The starting design was an antibody Fv with no reliably predicted position on its target, the XisI protein from Bacteroidota (possibly a single domain of it). All structures and binding changes described here were computed, not measured in a laboratory.

Target sequence: METVTEKTSRHQRIIVDYLKERSAIKHANLPDCENMLVADTENHHYQLLTTGWAPDRFIHSITFHLDIAPDGKIWIRANWTDTDIAQKLVERGVAKSDIVLGFYPDYMREESEYAVC

Starting design: VH: DVQLQESGPSLVKPSQTLSLTCSVTGDSVNSIGVSWIRKFPGNRLEYMGYVSRGDRIYYNPSLKSRISITRDTSKNQYYLDLNSVTTEDTATYYCANLLLEYWGQGTLVTVSA VL: DIVLTQSPATLSVTPGNSVSLSCRASQSLNNFLHWYQQKSHESPRLLIKFANQLESGIPSRFSGSGSGTDFTLSINSVETEDFGMYFCQQIRRKNRTFGGGTKLEIK

Folding the sequences together gives this model.
């Protein structure tokens, strides 16, 4: 049986690997922007940040925000992308019961296939 | 693989109660949350309310005094009652899952003397 | 309640051309806005979730953008099956109001 500590470590590895892959994507129309993984591995806050100059404005945006809760579940706090990150986590081995769509209010979460809390 | 189907009378007289049933079929999953939506002549959509899987209920404030949404989990059926109807309640009525990803085909209800 | 204002009310387009449909909200929605299509004699069909997430099975010529109060549905190279009504819907509040719709019709 997997401990909460083992689950948390596994989930951290999955999140970090995925966000590193996403950070490597370059956008031709934003040559002066960088994508950065910002990871607090002690308190389990993981963000992908895009920052730099677009042609007509400065960009500073958190495109993903994921937390790992004390019980080892992954909370998706923000997703400003067109990617279903929950599905990507499932493909990488995260159980649906360990994913919380934190951007949904609780009554919507109970209608999803993911955990409510 | 989940399917929703509205049923009920197509003609209701003013001052009566409009009663509709949403039957949910498909796979063997547990009950779902259901929303009710109506579309008026002239293409205006109105969200009427929902009942969640956990039996939480929400009613649109504009309908709150007249609407009732209930369900029978043993039959996978969901019910809409709208009291004291007028001709302005003439619309196509839809049921959908709570997240409005899957919709029934709709049923036109005409309120006329 | 949150009011959604769609513009234009009617948009006439020749197939093959691209169009953009506007939805403006009376309050910030962040990205809690969905887009639906309803063709004649059909039920509404979900196209775009959360402003920019394309629903499974929807052609890639559809896309969504915007956040906050200003949202856009774009159709690149309109096809004949795309004509019909398009509605935005906010899901920020339990009273999930719809916009008044934009009719996309052949020019």
């Amino acid at each position: 049986m997997e401990t909460v500590t083992e689950k948390t470590s596994r989930h951290q590895r999955i999140i970090v690997d995925y966000l590193k892959e996403r950070s490597a994507i370059k956008h031709a129309n934003l040559p002066d922007c960088e994508n950065m993984l910002v990871a607090d591995t002690e308190n389990h806050h993981y963000q992908l940040l895009t920052t730099g100059w677009a042609p007509d404005r400065f960009i500073h945006s958190i495109t993903f925000h994921l937390d790992i809760a004390p019980d080892g579940k992954i909370w998706i706090r923000a997703n400003w992308t067109d990617t279903d990150i929950a599905q990507k986590l499932v493909e990488r081995g995260v159980a649906k019961s360990d994913i919380v769509l934190g951007f949904y209010p609780d009554y919507m979460r109970e209608e999803s296939e993911y955990a409510v809390c | 693989d989940v399917q929703l189907q509205e049923s009920g009378p197509s003609l209701v007289k003013p001052s009566q109660t409009l009663s509709l049933t949403c039957s949910v079929t498909g796979d063997s999953v547990n009950s779902i949350g259901v929303s009710w939506i109506r579309k008026f002549p002239g293409n205006r959509l109105e969200y009427m309310g929902y009942v969640s899987r956990g039996d939480r209920i929400y009613y649109n404030p504009s309908l709150k005094s007249r609407i009732s949404i209930t369900r029978d989990t043993s039959k996978n059926q969901y019910y809409l009652d709208l009291n004291s109807v007028t001709t302005e309640d003439t619309a196509t009525y839809y049921c959908a899952n709570l997240l409005l990803e899957y919709w029934g085909q709709g049923t036109l209800v005409t309120v006329s003397a | 309640d949150i009011v959604l204002t769609q513009s234009p009310a009617t948009l006439s387009v020749t197939p093959g051309n691209s169009v953009s449909l506007s939805c403006r909200a009376s309050q910030s929605l962040n990205n809690f806005l969905h887009w639906y299509q309803q063709k004649s004699h059909e039920s509404p069909r979900l196209l775009i979730k959360f402003a920019n997430q394309l629903e499974s099975g929807i052609p890639s010529r559809f896309s969504g953008s915007g956040s906050g109060t200003d949202f856009t549905l774009s159709i690149n190279s309109v096809e004949t099956e795309d004509f019909g009504m398009y509605f935005c819907q906010q899901i920020r509040r339990k009273n999930r109001t719809f916009g008044g719709g934009t009719k996309l019709e052949i020019k």

Residues are numbered sequentially along each chain, not by an antibody scheme.

## Variant 1

Heavy-chain Ser52→Glu altered a CDR-H2 residue with no assignable contacts. Predicted affinity was reduced relative to the parent, meaning the best design so far. The pose remained uncertain, leaving the loss unexplained.

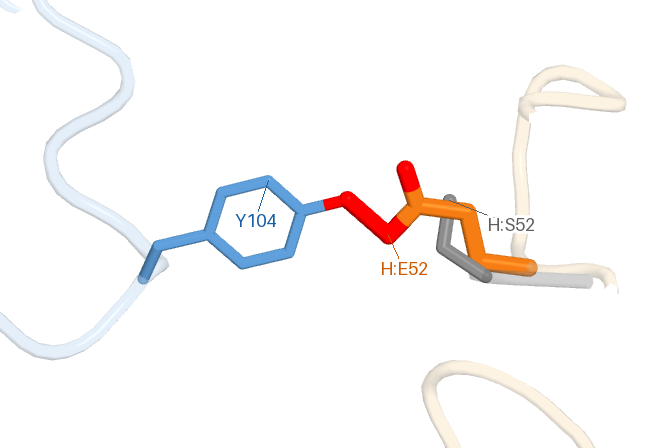
Heavy-chain Ser52→Glu near target Tyr104, with the parent laid onto the new pose (old side chain gray, new orange, target blue). Each close-up shows one of several predicted models, with close polar atoms joined by dashes; the discussion ignores those that don't recur across predictions.

## Variant 2

Heavy-chain Ser52→Trp + Arg53→Glu changed two neighbors, neither with known partners. Benchmarked against the parent, the variant ranked lower for predicted binding. No dependable pose emerged, and the effects of added bulk and reversed charge could not be separated.

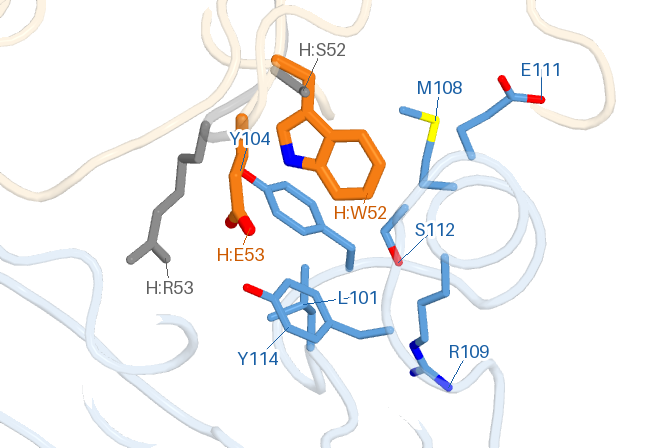
Heavy-chain Ser52→Trp + Arg53→Glu near target Tyr104, Met108, Arg109 and Glu111, with the parent laid onto the new pose.

## Variant 3

Heavy-chain Arg56→Tyr exchanged a charged CDR-H2 residue, its contacts unknown, for an aromatic one. The replacement was predicted to leave the binder about as good as the parent. The pose stayed unresolved, and arginine was retained.

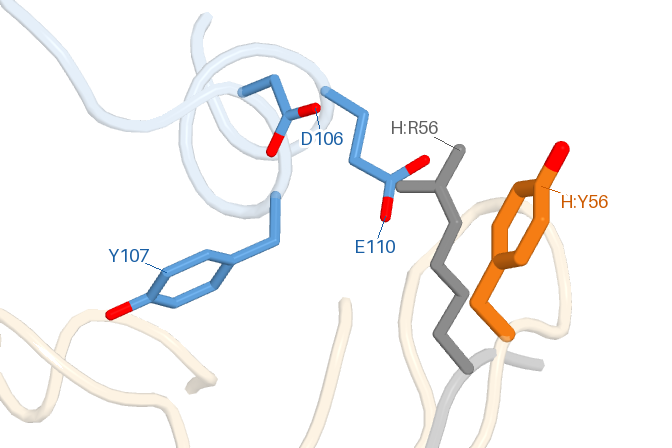
Heavy-chain Arg56→Tyr near target Asp106, Tyr107 and Glu110.

## Variant 4

Heavy-chain Leu99→Ile + light-chain Arg93→Asp altered CDR-H3 and CDR-L3 at sites without established contacts. What the pair did, basically, was leave modelled binding as it was. The pose was still uncertain, and neither replacement was kept.

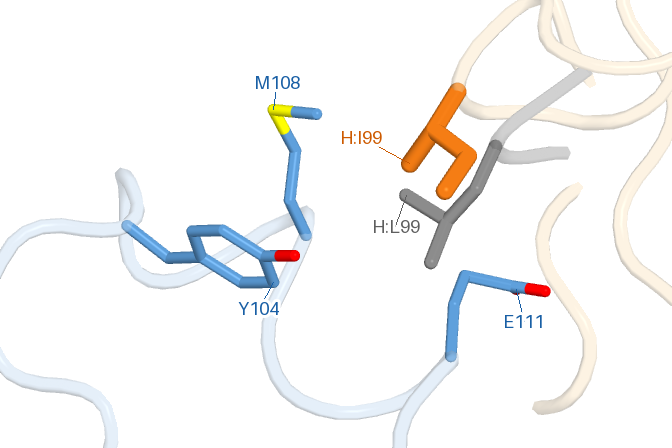
Heavy-chain Leu99→Ile near target Tyr104, Met108 and Glu111.

## Variant 5

Heavy-chain Gly54→Asp put an acidic side chain at a CDR-H2 site with no defined partner. When it was introduced, computed binding held roughly steady. The binder remained unplaced, and the starting design stayed the parent.

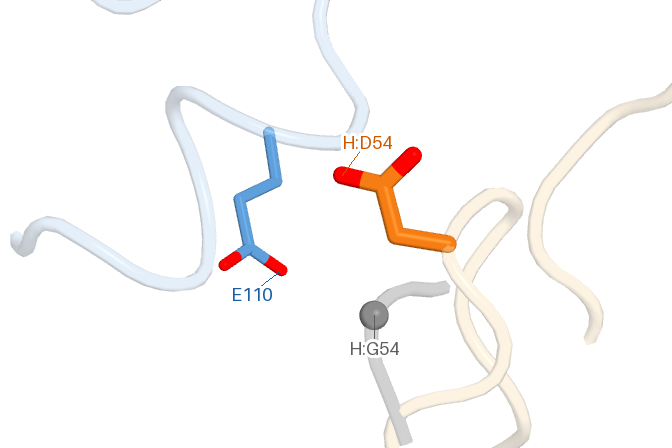
Heavy-chain Gly54→Asp near target Glu110.

## Variant 6

Heavy-chain Leu98→Gly removed a CDR-H3 side chain whose contacts were unknown. Predicted affinity improved, and this became the parent. A credible pose appeared, in which the glycine only grazed target Glu111. Removing bulk or freeing the backbone probably let neighboring residues settle against the target.

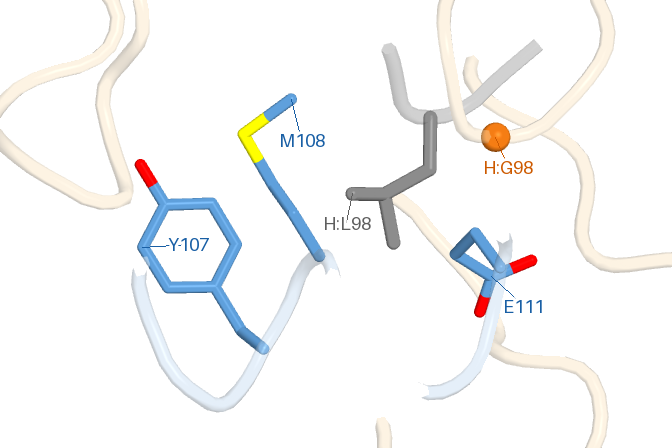
Heavy-chain Leu98→Gly near target Tyr107, Met108 and Glu111.

## Variant 7

Heavy-chain Arg53→Lys + light-chain Asn31→Gln made two conservative changes. The arginine's backbone had hydrogen-bonded to target Glu111, while the asparagine, in CDR-L1, had bonded to the backbone of target Asn79 and rested against target Trp80.

The variant ranked higher for predicted binding and became the parent. Both new residues preserved those contacts. Lysine also lay against target Glu111 and bonded to the backbones of target Glu111 and Ser112, and the heavy-chain Gly54 backbone gained a bond to target Glu110. These additions may have outweighed packing lost at heavy-chain Ser52 and Leu99.

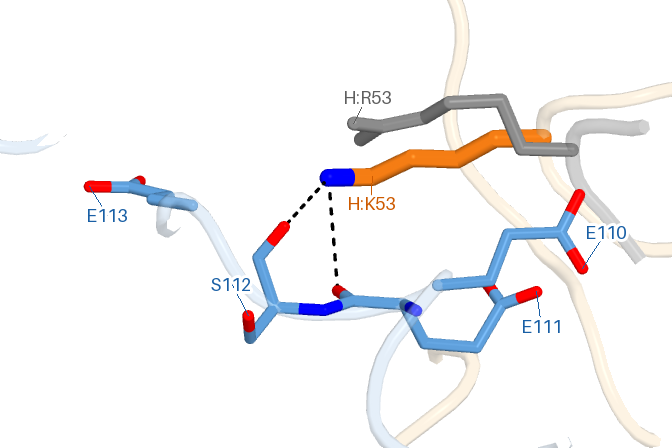
Heavy-chain Arg53→Lys near target Glu110, Glu111 and Ser112.

## Variant 8

Light-chain Gln31→Asn reverted the residue touching target Asn79 and Trp80. This was predicted to make a poorer binder, so glutamine stayed. Asparagine made the same local contacts, but heavy-chain Lys53 and Gly54 lost hydrogen bonds to target Ser112 and Glu110, respectively. Glutamine's extra methylene perhaps provided the spacing for both chains to engage at once.

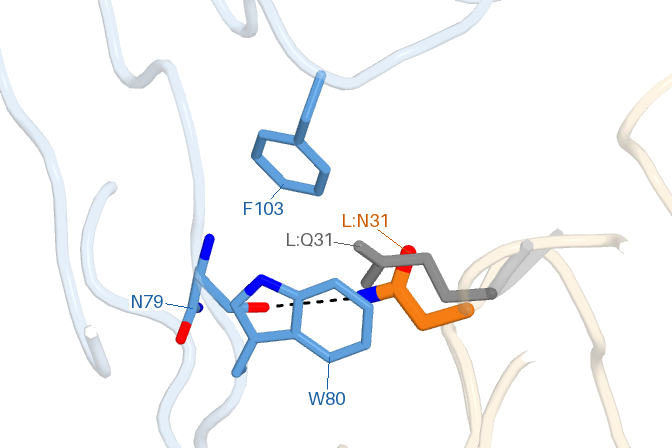
Light-chain Gln31→Asn near target Asn79, Trp80 and Phe103.

## Variant 9

Heavy-chain Gly33→Ala + Leu99→Met changed CDR-H1 and CDR-H3. The glycine's backbone had hydrogen-bonded to target Glu111, and the leucine had nestled against target Met108, Glu111 and Ser112.

The pair reduced modelled binding and was dropped. Alanine touched target Glu111 without the hydrogen bond, and heavy-chain Lys53 lost its own backbone bond to that glutamate. Methionine traded target Ser112 for Tyr104. Either replacement could have disturbed the fit.

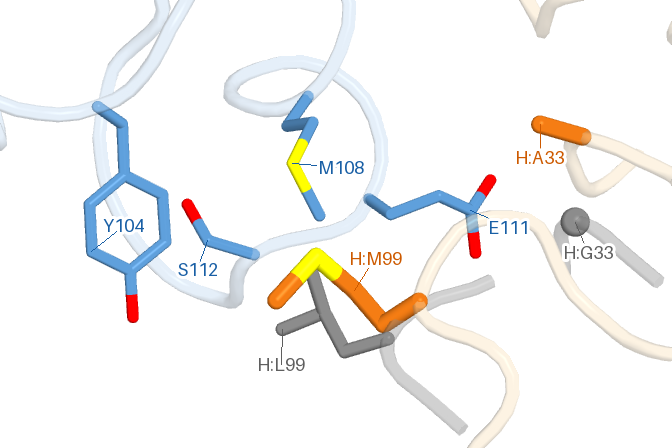
Heavy-chain Gly33→Ala + Leu99→Met near target Tyr104, Met108, Glu111 and Ser112.

## Variant 10

Heavy-chain Tyr50→Trp + Leu99→Tyr enlarged a CDR-H2 residue that had brushed target Tyr107, along with the leucine against target Met108, Glu111 and Ser112. With both introduced, computed binding declined, and the parent stood. Tryptophan met target Tyr107 and Glu111, while the new tyrosine added target Tyr104 and bonds to the backbones of target Met108 and Ser112. These richer contacts did not explain the decline.

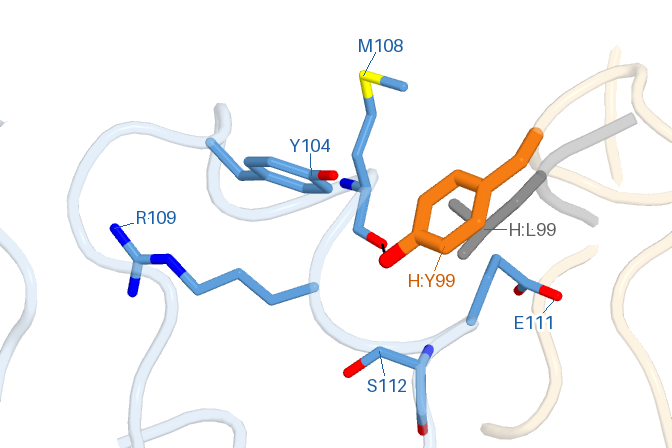
Heavy-chain Leu99→Tyr near target Tyr104, Met108, Glu111 and Ser112.

## Variant 11

Heavy-chain Gly33→Asn + Tyr50→Met replaced the glycine bonded to target Glu111 and the tyrosine skimming target Tyr107. Predicted affinity was reduced, and neither was kept. Asparagine bonded to the backbones of target Glu110 and Glu111, and both new residues pressed against the latter. Despite gains elsewhere, heavy-chain Lys53 lost much of its hold, suggesting competition for space around that glutamate.

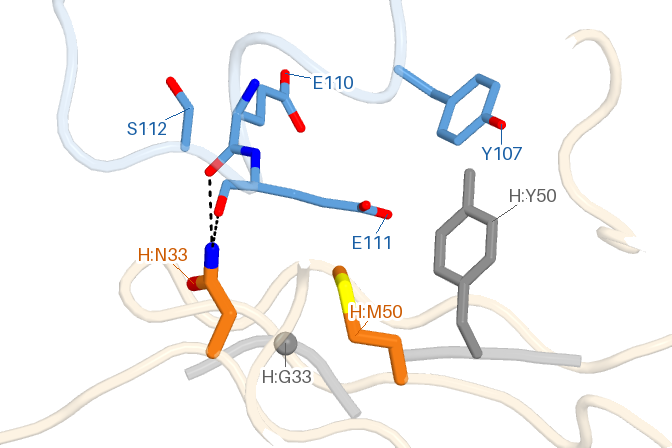
Heavy-chain Gly33→Asn + Tyr50→Met near target Tyr107, Glu110 and Glu111.

## Variant 12

Light-chain Lys94→Phe changed a CDR-L3 residue lying against target Tyr107. The variant ranked below the parent for predicted binding and was set aside. Phenylalanine touched the same tyrosine and the heavy chain gained contacts, so the interface offered no clear reason.

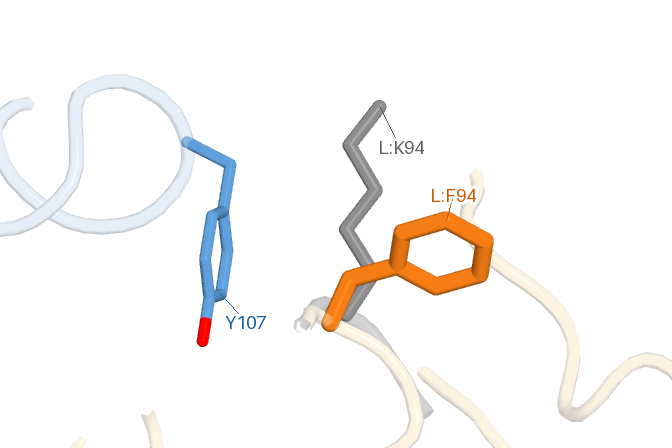
Light-chain Lys94→Phe near target Tyr107.

## Variant 13

Heavy-chain Ser52→Arg replaced a serine that by now hydrogen-bonded to target Glu110. This was predicted to make a far poorer binder, so serine stayed. The pose could no longer be trusted. Since variants carrying glutamate or tryptophan here had also fared worse, limited room seemed a likelier cause than charge.

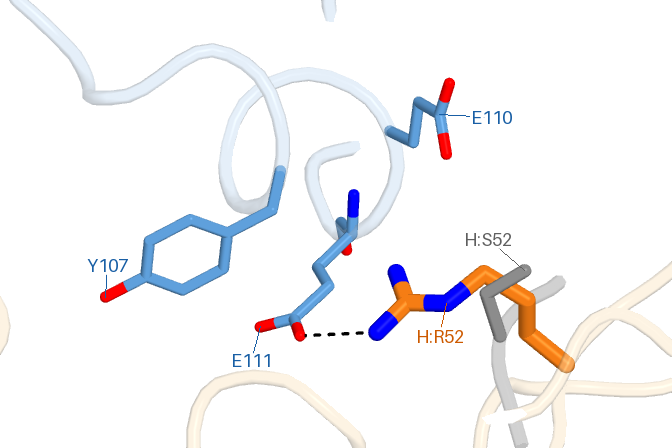
Heavy-chain Ser52→Arg near target Tyr107, Glu110 and Glu111.

## Variant 14

Light-chain Leu54→Arg + Ile91→Val changed CDR-L2 and CDR-L3. The leucine had made no lasting contact, while the isoleucine had touched target Pro105 and Met108 and bonded through its backbone to target Tyr107.

The pair boosted modelled binding and was carried forward. Valine gave up only the proline contact, arginine just reached target Asp82, and light-chain Phe50 gained target Met108. Charge attraction, an easier fit around the methionine, or both may have helped.

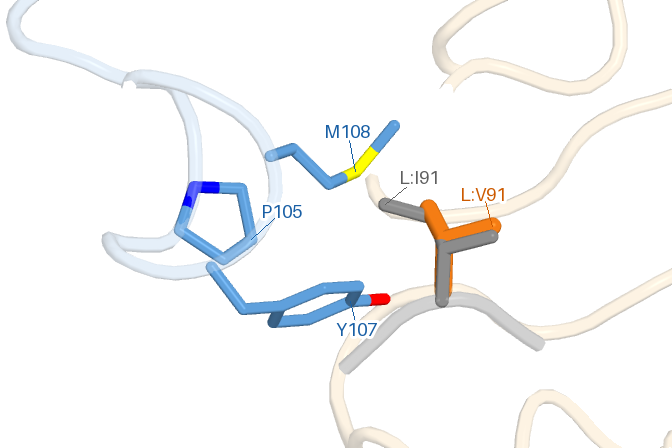
Light-chain Ile91→Val near target Pro105, Tyr107 and Met108.

## Variant 15

Light-chain Arg96→Trp replaced another CDR-L3 residue resting on target Tyr107. When it entered the parent, computed binding declined sharply, so arginine was retained. Tryptophan hydrogen-bonded to that tyrosine and touched target Met108, but light-chain Phe32, light-chain Gln53 and heavy-chain Lys53 all lost contacts. The rigid ring may have shifted the wider interface.

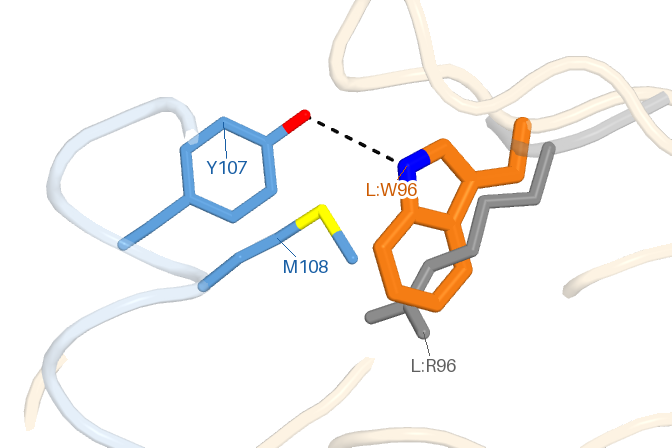
Light-chain Arg96→Trp near target Tyr107 and Met108.

## Variant 16

Light-chain Gln53→Ile replaced a CDR-L2 residue hydrogen-bonded to the backbone of target Asn79. Predicted affinity improved, giving a new parent. Isoleucine fitted against target Asn79, Asp84 and Phe103, and light-chain Asn52 switched a bond from the backbone of target Trp80 to that of Asn79. Light-chain Lys49 gained a salt bridge with target Asp84, and light-chain Phe50 reached target Pro105. A branched hydrophobic side chain apparently suited this partly nonpolar patch.

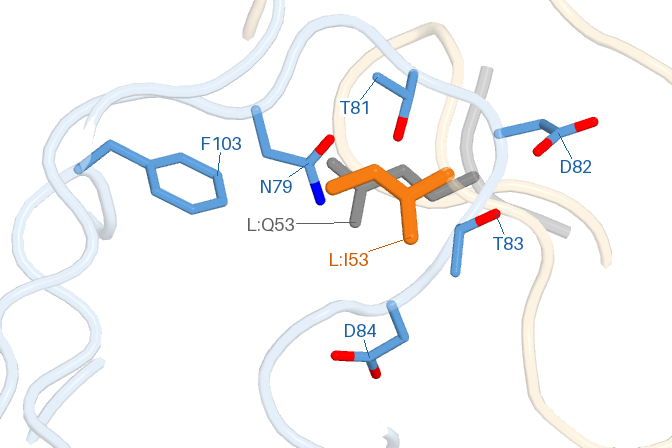
Light-chain Gln53→Ile near target Asn79, Asp84 and Phe103.

## Variant 17

Light-chain Arg93→Gln neutralized a residue in glancing contact with target Tyr107. The variant ranked about level with the parent for predicted binding and was not adopted. Glutamine's backbone bonded to that tyrosine, while heavy-chain Gly54 lost its bond to target Glu110. Together with the earlier aspartate variant, this suggested that the side chain mattered little.

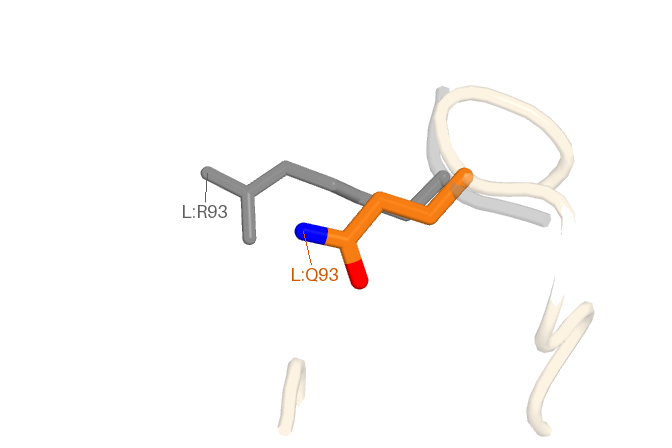
Light-chain Arg93→Gln, with no target residue close enough to draw.

## Variant 18

Light-chain His34→Trp enlarged a CDR-L1 residue abutting target Met108. This was predicted to make a much poorer binder, so histidine stayed. Tryptophan still touched the methionine, but light-chain Phe50 no longer did, suggesting that the larger ring crowded a snug site.

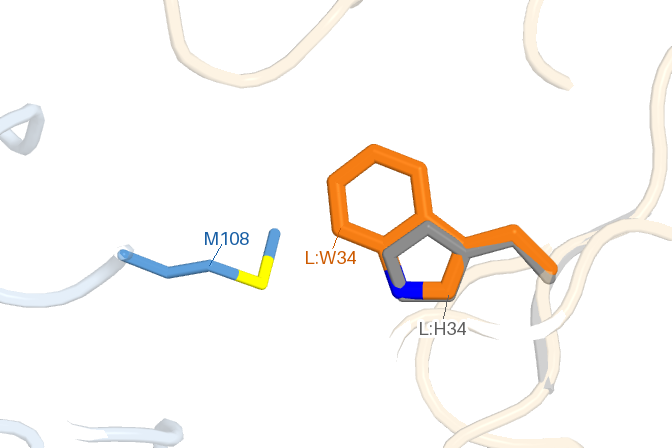
Light-chain His34→Trp near target Met108.

## What the predictions favored

The best design was variant 16, predicted to bind far better than the start. It carried heavy-chain Arg53→Lys + Leu98→Gly and light-chain Asn31→Gln + Gln53→Ile + Leu54→Arg + Ile91→Val, and its interface was modelled with confidence.

Final design: VH: DVQLQESGPSLVKPSQTLSLTCSVTGDSVNSIGVSWIRKFPGNRLEYMGYVSKGDRIYYNPSLKSRISITRDTSKNQYYLDLNSVTTEDTATYYCANGLLEYWGQGTLVTVSA VL: DIVLTQSPATLSVTPGNSVSLSCRASQSLNQFLHWYQQKSHESPRLLIKFANIRESGIPSRFSGSGSGTDFTLSINSVETEDFGMYFCQQVRRKNRTFGGGTKLEIK

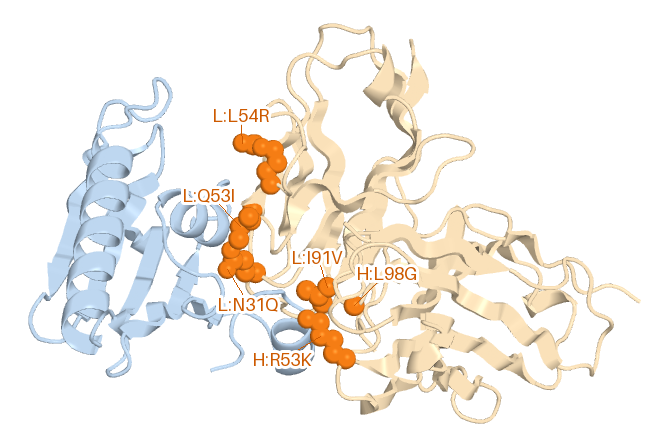
The final complex, with the target pale blue, the binder pale orange and side chains differing from the start as orange spheres.

The predictions favored close packing around the target stretch from Phe103 to Met108. This came from the rings of light-chain Phe32, His34 and Phe50 and from aliphatic light-chain Ile53, light-chain Val91 and heavy-chain Leu99. The long, basic side chains of light-chain Lys94 and Arg96 lay against target Tyr107.

Polar contacts surrounded this core. Heavy-chain Gly33, Lys53 and Gly54 offered backbone hydrogen bonds to target Glu110 and Glu111, while the amides of light-chain Gln31 and Asn52 held the target backbone around Trp80. Positive charges met the target's acids, with heavy-chain Arg56 pairing with Glu110, light-chain Lys49 with Asp84 and light-chain Arg54 with Asp82.

The predictions also favored small residues at heavy-chain 52 and 98, and possibly 33, which was only changed alongside other sites. They disfavored shortening light-chain Gln31, placing phenylalanine at light-chain 94 and, especially, placing arginine at heavy-chain 52 or tryptophan at light-chain 34 or 96. Bulkier replacements often added contacts while lowering predicted binding, so the fit of the whole interface was the better guide.